User: The target is a eukaryotic glutaredoxin domain-containing protein, possibly just one domain of it, and the binder is an antibody Fv.

Target sequence: MGITASRSSGPRATMALSKAQAIVDANPVAIFSKTYCPYCTRVKKLFSQLGAKAKVVELDTEEDGDEIQNALAQMTGQRTVPNVFIGGKSIGGSDSTSALHSQGKLVPQLQAVKAL

Starting antibody: VH: DVQLQESGPSLVKPSQTLSLTCSVTGDLDREDLWSWIRKFPGNRLEYMGYVFDPEFTDYNPSLKSRISITRDTSKNQYYLDLNSVTTEDTATYYCANIVKGYWGQGTLVTVSA VL: DIVLTQSPATLSVTPGNSVSLSCRASQSVSNLLHWYQQKSHESPRLLIKYGRRLESGIPSRFRGRGRGTRFRLSINSVETEDFGMYFCQQVHGVQFTFGGGTKLEIK

Computed backbone of the complex, before any changes:
């Protein structure tokens, strides 16, 4: 029964979970990304084109990037990048973010957290 | 662990298509780039392109009109097709995951009449 | 297109001495630059990621530094196994170009 708990019990895993949560809590928009990922580039361009401020964490350049990515999977059920948070809540990846925008729901959410 | 191995012809005639296969043991997720790189005589390396997942590829602009990189996940294989080769395409060809630094052993392809 | 210029083209060194290899980018690549070693008849071997991060299994005598357009690879106390080609590669753009290489050879 200790499957999830045993994966999060190491010092590096515990630090990464705290770090991921702190980043998500401290920033109205947080985008966990990899520099080489085309879907991540698409999301970053969308936020830039909207003029929204976002904290971007490029996991491939972070020394603890793998541990942070594992922590994000535990927090959200999604291991893949991009992983986008608005107001401390995950909105998913590239497809989910684009869908919210096409539905006219992305900009109001960004305004609500004062990222616009 | 991931291991990569190139296979294909060692001799191709000008104007033909060079077709190579990269066989991968230990599959990777969709976040990885699978690329082809070549080394010319004189030790110059050239990035040729990558496939990220079936819907995303990118190619060196100098090759874009004649290159295709594809994958078959059921066989754990990635492919290079380079059309209309000339003697200037003589090189050692590598498949590689340049993000994680995995490289095949390389295969020398000579383009000669 | 991002051009990487490596210098010197050839570096002759007596084992035990230290060397420094240069890579200059035509425009900023931030820290998105890797260093490879290639010995004769071998595949390239990744040494340094992201300008400074030493890959697992690479001896600590290798050190990378730099950001933006200027990067260096240092080898303290060169060992006989270190001779060969060294390449820089940028992974900033869509075209992941390589430098022309530096040949490290015994003096």
């Amino acid at each position: 029964m200790g499957i999830t708990a045993s994966r999060s019990s190491g010092p590096r895993a515990t630090m990464a979970l705290s770090k991921a949560q702190a980043i998500v809590d401290a920033n109205p928009v947080a985008i966990f990304s990899k520099t080489y990922c085309p879907y991540c580039t698409r999301v970053k361009k969308l936020f830039s084109q909207l003029g929204a401020k976002a904290k971007v964490v490029e996991l491939d350049t972070e020394e603890d990037g793998d541990e942070i990515q594992n922590a994000l999977a535990q927090m959200t059920g999604q291991r893949t990048v991009p992983n986008v948070f608005i107001g401390g809540k995950s909105i998913g990846g590239s497809d989910s973010t684009s869908a919210l925008h096409s539905q006219g729901k992305l900009v109001p959410q960004l305004q609500a957290v004062k990222a616009l | 662990d991931v291991q990569l191995q190139e296979s294909g012809p060692s001799l191709v005639k000008p104007s033909q298509t060079l077709s190579l296969t990269c066989s991968v043991t230990g599959d990777l997720d969709r976040e990885d780039l699978w690329s082809w790189i070549r080394k010319f005589p004189g030790n110059r390396l050239e990035y040729m392109g990558y496939v990220f997942d079936p819907e995303f590829t990118d190619y060196n602009p100098s090759l874009k009109s004649r290159i295709s990189i594809t994958r078959d996940t059921s066989k754990n294989q990635y492919y290079l097709d380079l059309n209309s080769v000339t003697t200037e395409d003589t090189a050692t060809y590598y498949c590689a995951n340049i993000v994680k630094g995995y490289w095949g052993q390389g295969t020398l392809v000579t383009v000669s009449a | 297109d991002i051009v990487l210029t490596q210098s010197p083209a050839t570096l002759s060194v007596t084992p035990g001495n230290s060397v420094s290899l240069s890579c200059r980018a035509s425009q900023s690549v931030s820290n998105l630059l890797h260093w490879y070693q290639q010995k004769s008849h071998e595949s390239p071997r990744l040494l340094i990621k992201y300008g400074r991060r030493l890959e697992s299994g690479i001896p600590s005598r290798f050190r990378g530094r730099g950001r933006g357009t200027r990067f260096r690879l240092s080898i303290n106390s060169v060992e006989t196994e270190d001779f060969g080609m060294y390449f820089c590669q940028q992974v900033h753009g869509v075209q992941f170009t390589f430098g022309g290489g530096t040949k490290l050879e015994i003096k």

Where does the antibody sit?

Reply: It covers a patch of loops and helices that includes target T35 to Y39, R42, D60, T61 and V81. The heavy chain (HC) meets target Y36 to Y39, R42 and V81, while the light chain (LC) meets T35, D60 and T61. Numbering runs sequentially along each chain. All structures and binding effects here are predicted by computation rather than measured.

User: What does HC L33M/F56I do in the first trial?

Reply: HC L33 in CDR-H1 rests against target Y36, and HC F56 in CDR-H2 against target P38, Y39 and R42. The pair is computed to be neutral, so the starting antibody remains the parent sequence. HC M33 still meets target Y36, while HC I56 keeps target P38 and Y39 but loses R42. The pose shifts, and new contacts with target R79 and E63 may offset the losses.

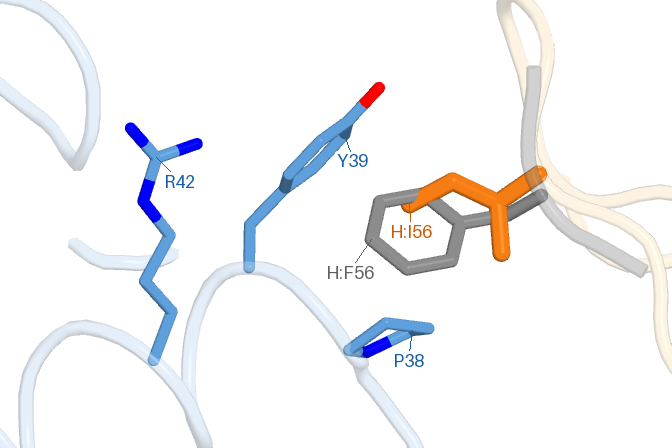
HC F56I beside target P38, Y39 and R42, with the old side chain gray, the new one orange and the target residues blue. Dashes in these pictures mark polar contacts in a single prediction; a bond that most other predictions lack is treated as absent in the text.

User: What about LC L32F/R53N?

Reply: LC L32 in CDR-L1 touches target T35, and LC R53 in CDR-L2 hydrogen-bonds to the backbone of target T61. This combination is computed to be strongly unfavorable. No reliable pose emerges, so contacts cannot explain the result or single out either mutation.

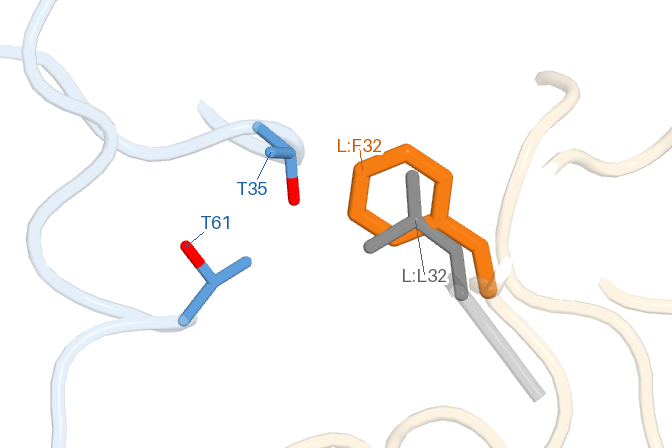
LC L32F with target T35 and T61.

User: How does HC F52M fare?

Reply: HC F52 in CDR-H2 spans target Y36, C37, P38 and Y39. Methionine is computed to make little difference and is not kept. It reaches only target P38 and Y39, but new contacts, including a salt bridge from HC D29 to target R79, may compensate.

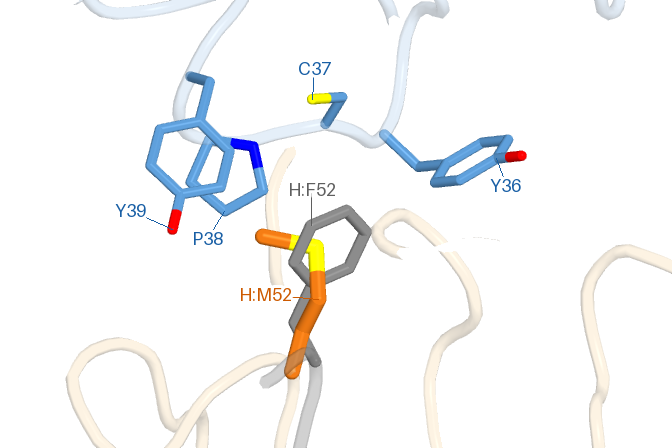
HC F52M with target Y36, C37, P38 and Y39.

User: And LC Y50T?

Reply: LC Y50 in CDR-L2 lies against target D60 and T61, hydrogen-bonding to both the side chain and backbone of D60. The mutation is computed to be neutral, and the parent sequence stays. Threonine only grazes target D60, while LC L32 picks up target T61. The tyrosine's hydrogen bonds therefore seem dispensable in this background.

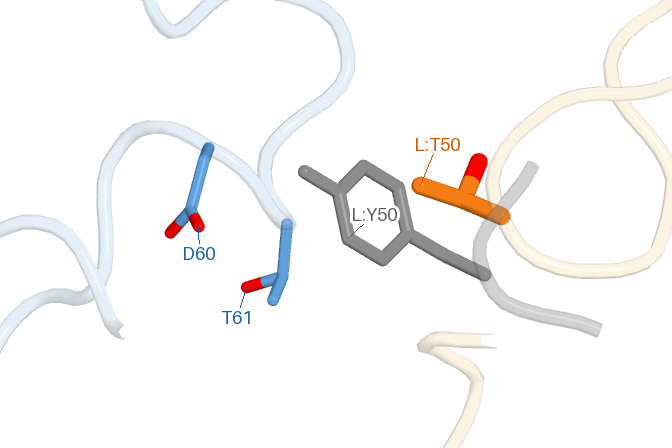
LC Y50T with target D60 and T61.

User: What happens with HC E31Q plus LC F96R?

Reply: HC E31 in CDR-H1 forms a salt bridge with target K34 and hydrogen bonds with target Q69 and the V81 backbone. LC F96 in CDR-L3 has no consistent target contact. Together the mutations are computed to be favorable, and both enter the parent sequence.

HC Q31 gives up target K34 and Q69, keeps the backbone bond, and settles against target T80 and V81. LC R96 just brushes target Y36. At target Y39, packing by HC P54 appears and a hydrogen bond from HC D53 disappears. A neutral amide may be easier to bury against the target loop than a carboxylate, but either mutation could be responsible.

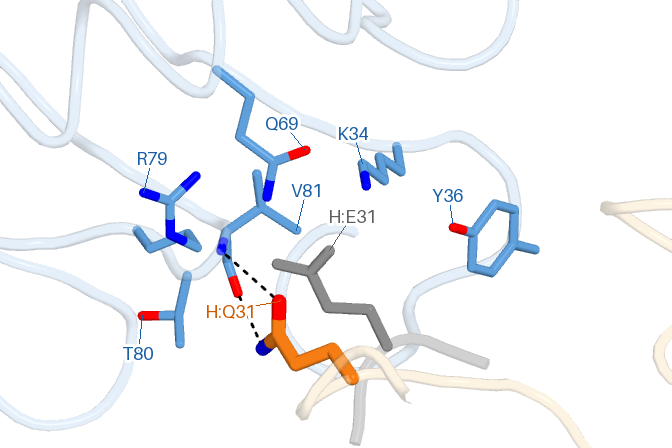
HC E31Q among target K34, Q69, T80 and V81.

User: What does LC G93N do?

Reply: LC G93 in CDR-L3 makes no lasting contact with the target. Asparagine here is computed to be favorable and is carried forward. It makes no lasting contact either, so the interface offers no explanation. Replacing a flexible glycine might steady the loop.

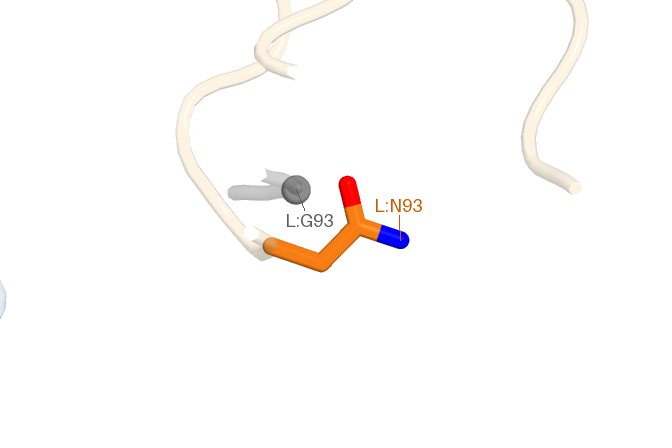
LC G93N, with no target residue near enough to be drawn.

User: How about HC Q31S/L33I?

Reply: HC Q31 lies against target T80 and V81 and bonds to the V81 backbone, while HC L33 touches target Y36. The result is computed to be strongly unfavorable. HC S31 loses its hold on the target, HC I33 still meets target Y36, and LC L32 leaves target T35. Serine is probably too short to reach the loop, though isoleucine may share the blame.

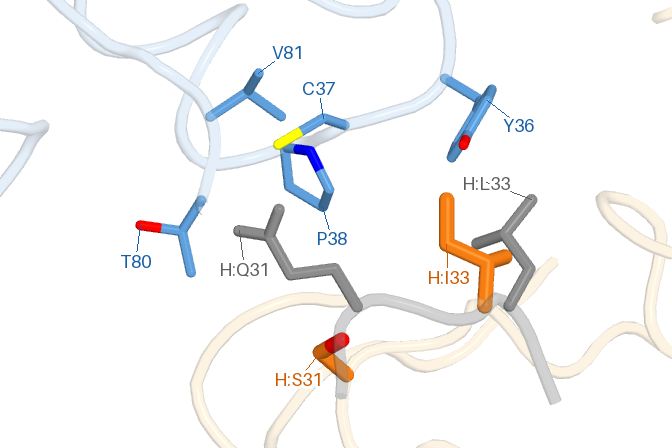
HC Q31S/L33I with target Y36, T80 and V81.

User: And HC L33Y by itself?

Reply: This replaces the leucine against target Y36 and is computed to be highly unfavorable. The new tyrosine still packs there and even adds a hydrogen bond to that residue's backbone, so the contacts do not account for the loss. The ring may be too bulky for this spot, at a cost that an extra bond cannot repay.

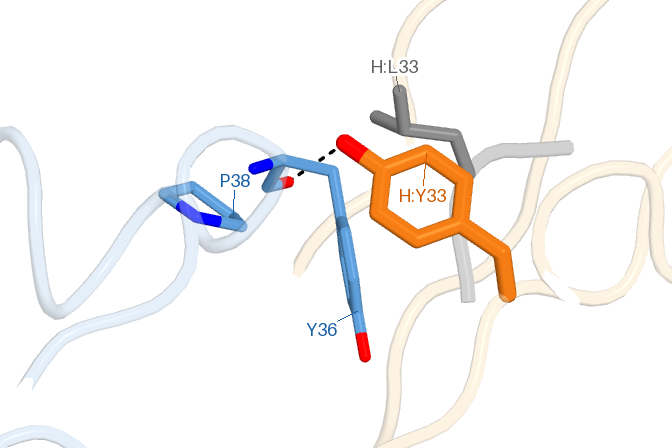
HC L33Y with target Y36 and P38.

User: What comes of HC L33I/V99P?

Reply: Both HC L33 and HC V99, in CDR-H3, lean on target Y36. Changing them together is computed to be favorable, giving a new parent sequence. Both replacements keep that contact, while LC R53 gains target E63 and HC F56 loses target Y39. Proline restricts the backbone and may hold CDR-H3 in a shape that fits the ring alongside isoleucine, although this trial does not separate their effects.

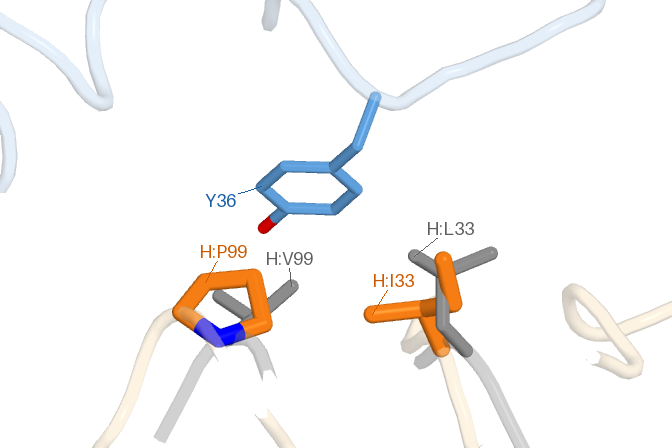
HC L33I/V99P around target Y36.

User: What if HC P99V is combined with LC L32N?

Reply: HC P99 touches target Y36, and LC L32 touches target T35. This pairing is computed to be strongly unfavorable. The restored valine still meets target Y36, but LC N32 has no stable contact, and LC R53 loses a hydrogen bond to the target D60 backbone. Lost leucine packing could explain it. Alternatively, HC I33 may need HC P99, since it also accompanies valine in the HC Q31S/L33I trial.

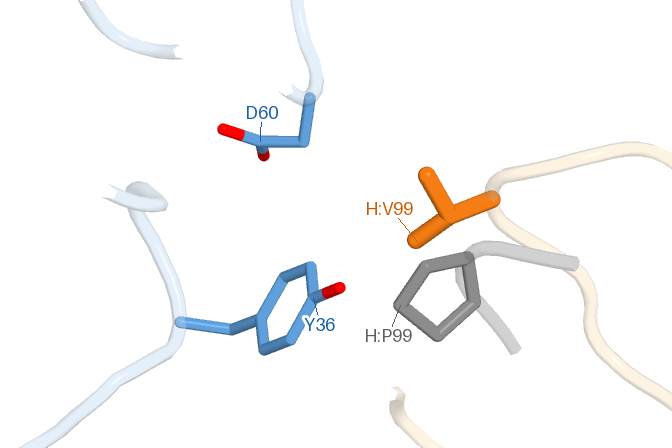
HC P99V with target Y36 and D60.

User: What is the prediction for LC Y50E?

Reply: In the parent sequence, LC Y50 hydrogen-bonds to target D60 and rests on D60 and T61. Glutamate is computed to be very unfavorable. It only skims target T61, LC L32 loses target T35, and LC R53 loses target E62 and E63. Because threonine is tolerated here in the starting antibody, the likelier problem is adding negative charge near target D60, E62 and E63, rather than simply removing the ring.

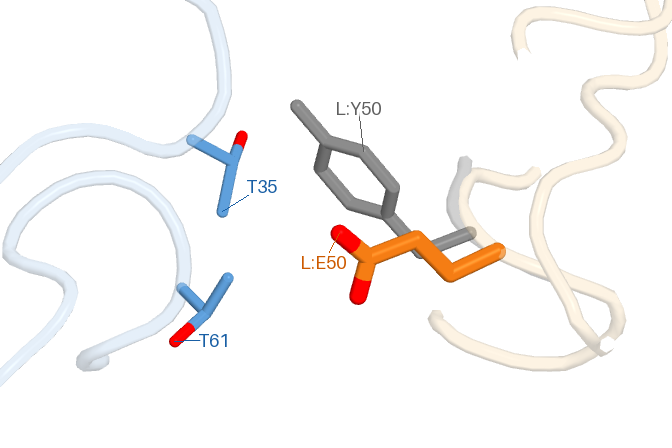
LC Y50E with target T35 and T61, the old binder overlaid on the new pose.

User: And HC F56Y with LC Y50K?

Reply: HC F56 now touches target P38, and LC Y50 holds target D60 and T61. These mutations are computed to be unfavorable by a wide margin. The pose is too uncertain to assign contacts or a cause. A positive charge offered to an acidic patch evidently does not guarantee a predicted gain.

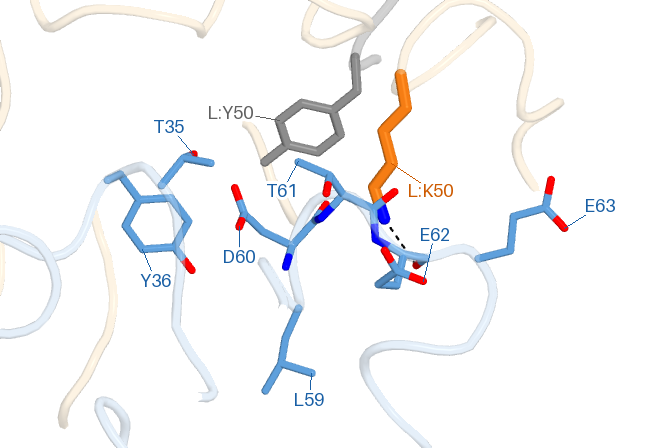
LC Y50K with target D60, T61, E62 and E63.

User: What does HC R30E/D32E change?

Reply: In CDR-H1 of the parent sequence, HC R30 has no persistent target contact and HC D32 only grazes target Y36. The change is computed to be neutral and is not adopted. HC E30 reaches target T80, HC E32 has no regular partner, and HC D29 forms a salt bridge with target R79. These positions seem peripheral enough to tolerate the swap.

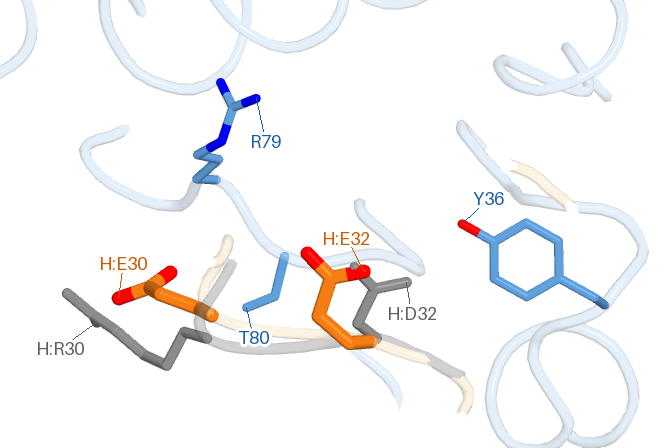
HC R30E/D32E with target Y36, R79 and T80.

User: How does HC F52W fare alongside LC Y50N?

Reply: HC F52 covers target Y36 through Y39, while LC Y50 engages target D60 and T61. The outcome is computed to be strongly unfavorable. Tryptophan covers the same stretch, but HC P54 loses target Y39. LC N50 bonds to the target D60 backbone without the tyrosine's packing. The larger ring may disturb CDR-H2, the lost LC packing may matter, or both.

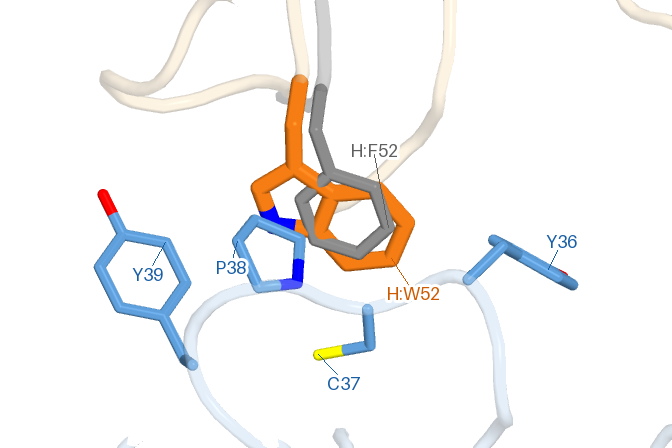
HC F52W with target Y36, C37, P38 and Y39.

User: What about HC F52V/E55W?

Reply: HC F52 lies across target Y36 through Y39, and its CDR-H2 neighbor E55 scarcely reaches target Y39. Replacing both is computed to be highly unfavorable. HC V52 retains only a glancing contact with target Y36, while HC W55 lies against target Y39. Valine probably lacks the reach of phenylalanine or the tolerated methionine, though the tryptophan could carry its own cost.

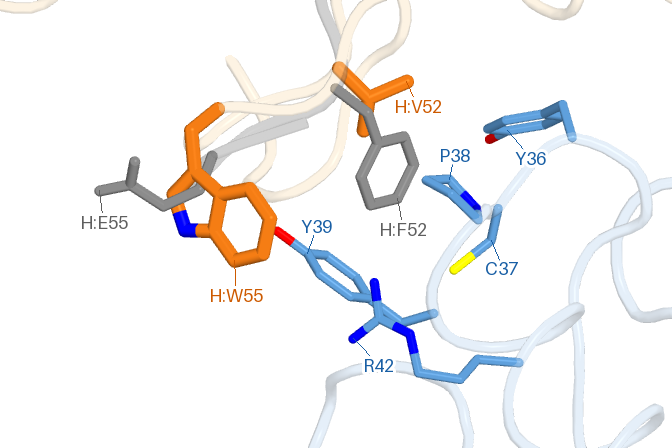
HC F52V/E55W with target Y36 through Y39 and R42.

User: And HC Q31Y with LC L32H?

Reply: HC Q31 holds target T80 and V81, and LC L32 meets target T35. This trial is computed to be strongly unfavorable. HC Y31 contacts target Y39 instead, giving up the bond to the target V81 backbone, and LC H32 finds no steady partner. Those losses plausibly outweigh the gains, which include a salt bridge from HC E55 to target R42.

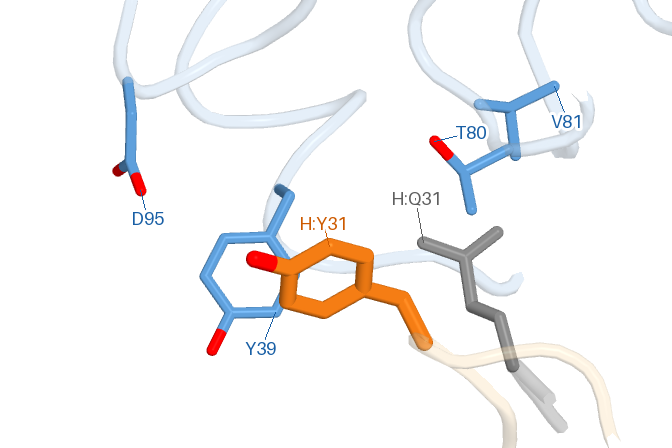
HC Q31Y with target Y39, T80 and V81.

User: Which design is best overall?

Reply: It carries HC E31Q/L33I/V99P and LC G93N/F96R. It is computed to be far more favorable than the start, with a confidently predicted interface.

Its sequence is: VH: DVQLQESGPSLVKPSQTLSLTCSVTGDLDRQDIWSWIRKFPGNRLEYMGYVFDPEFTDYNPSLKSRISITRDTSKNQYYLDLNSVTTEDTATYYCANIPKGYWGQGTLVTVSA VL: DIVLTQSPATLSVTPGNSVSLSCRASQSVSNLLHWYQQKSHESPRLLIKYGRRLESGIPSRFRGRGRGTRFRLSINSVETEDFGMYFCQQVHNVQRTFGGGTKLEIK

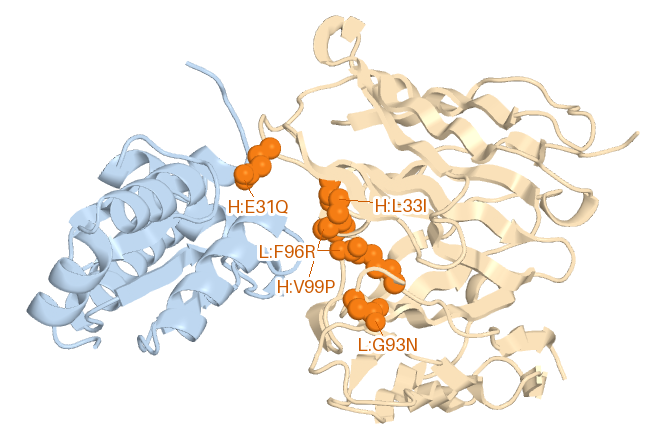
The whole final complex, with the target pale blue, the binder pale orange and side chains that differ from the start as orange spheres.

User: What does this target want from a binder?

Reply: The predictions favor compact nonpolar side chains around target Y36, best supplied by HC I33 and P99 together. They favor a hydrophobic residue with enough reach at HC 52, where phenylalanine spans target Y36 through Y39, supported by HC P54 and F56. HC Q31 supplies a neutral polar side chain against target T80 and V81, along with a backbone hydrogen bond.

On the LC, the favored design keeps nonpolar L32 on target T35, uncharged Y50 on target D60 and T61, and positive R53 along the target's acidic D60 to E63 stretch. LC N93 helps without steady contact, while the value of LC R96 cannot be separated from that of HC Q31.

The clearest things to avoid are tyrosine at HC 33 and glutamate at LC 50, each tried alone. Paired mutations also argue, less directly, against serine or tyrosine at HC 31, valine or tryptophan at HC 52, lysine or asparagine at LC 50, and replacing LC L32.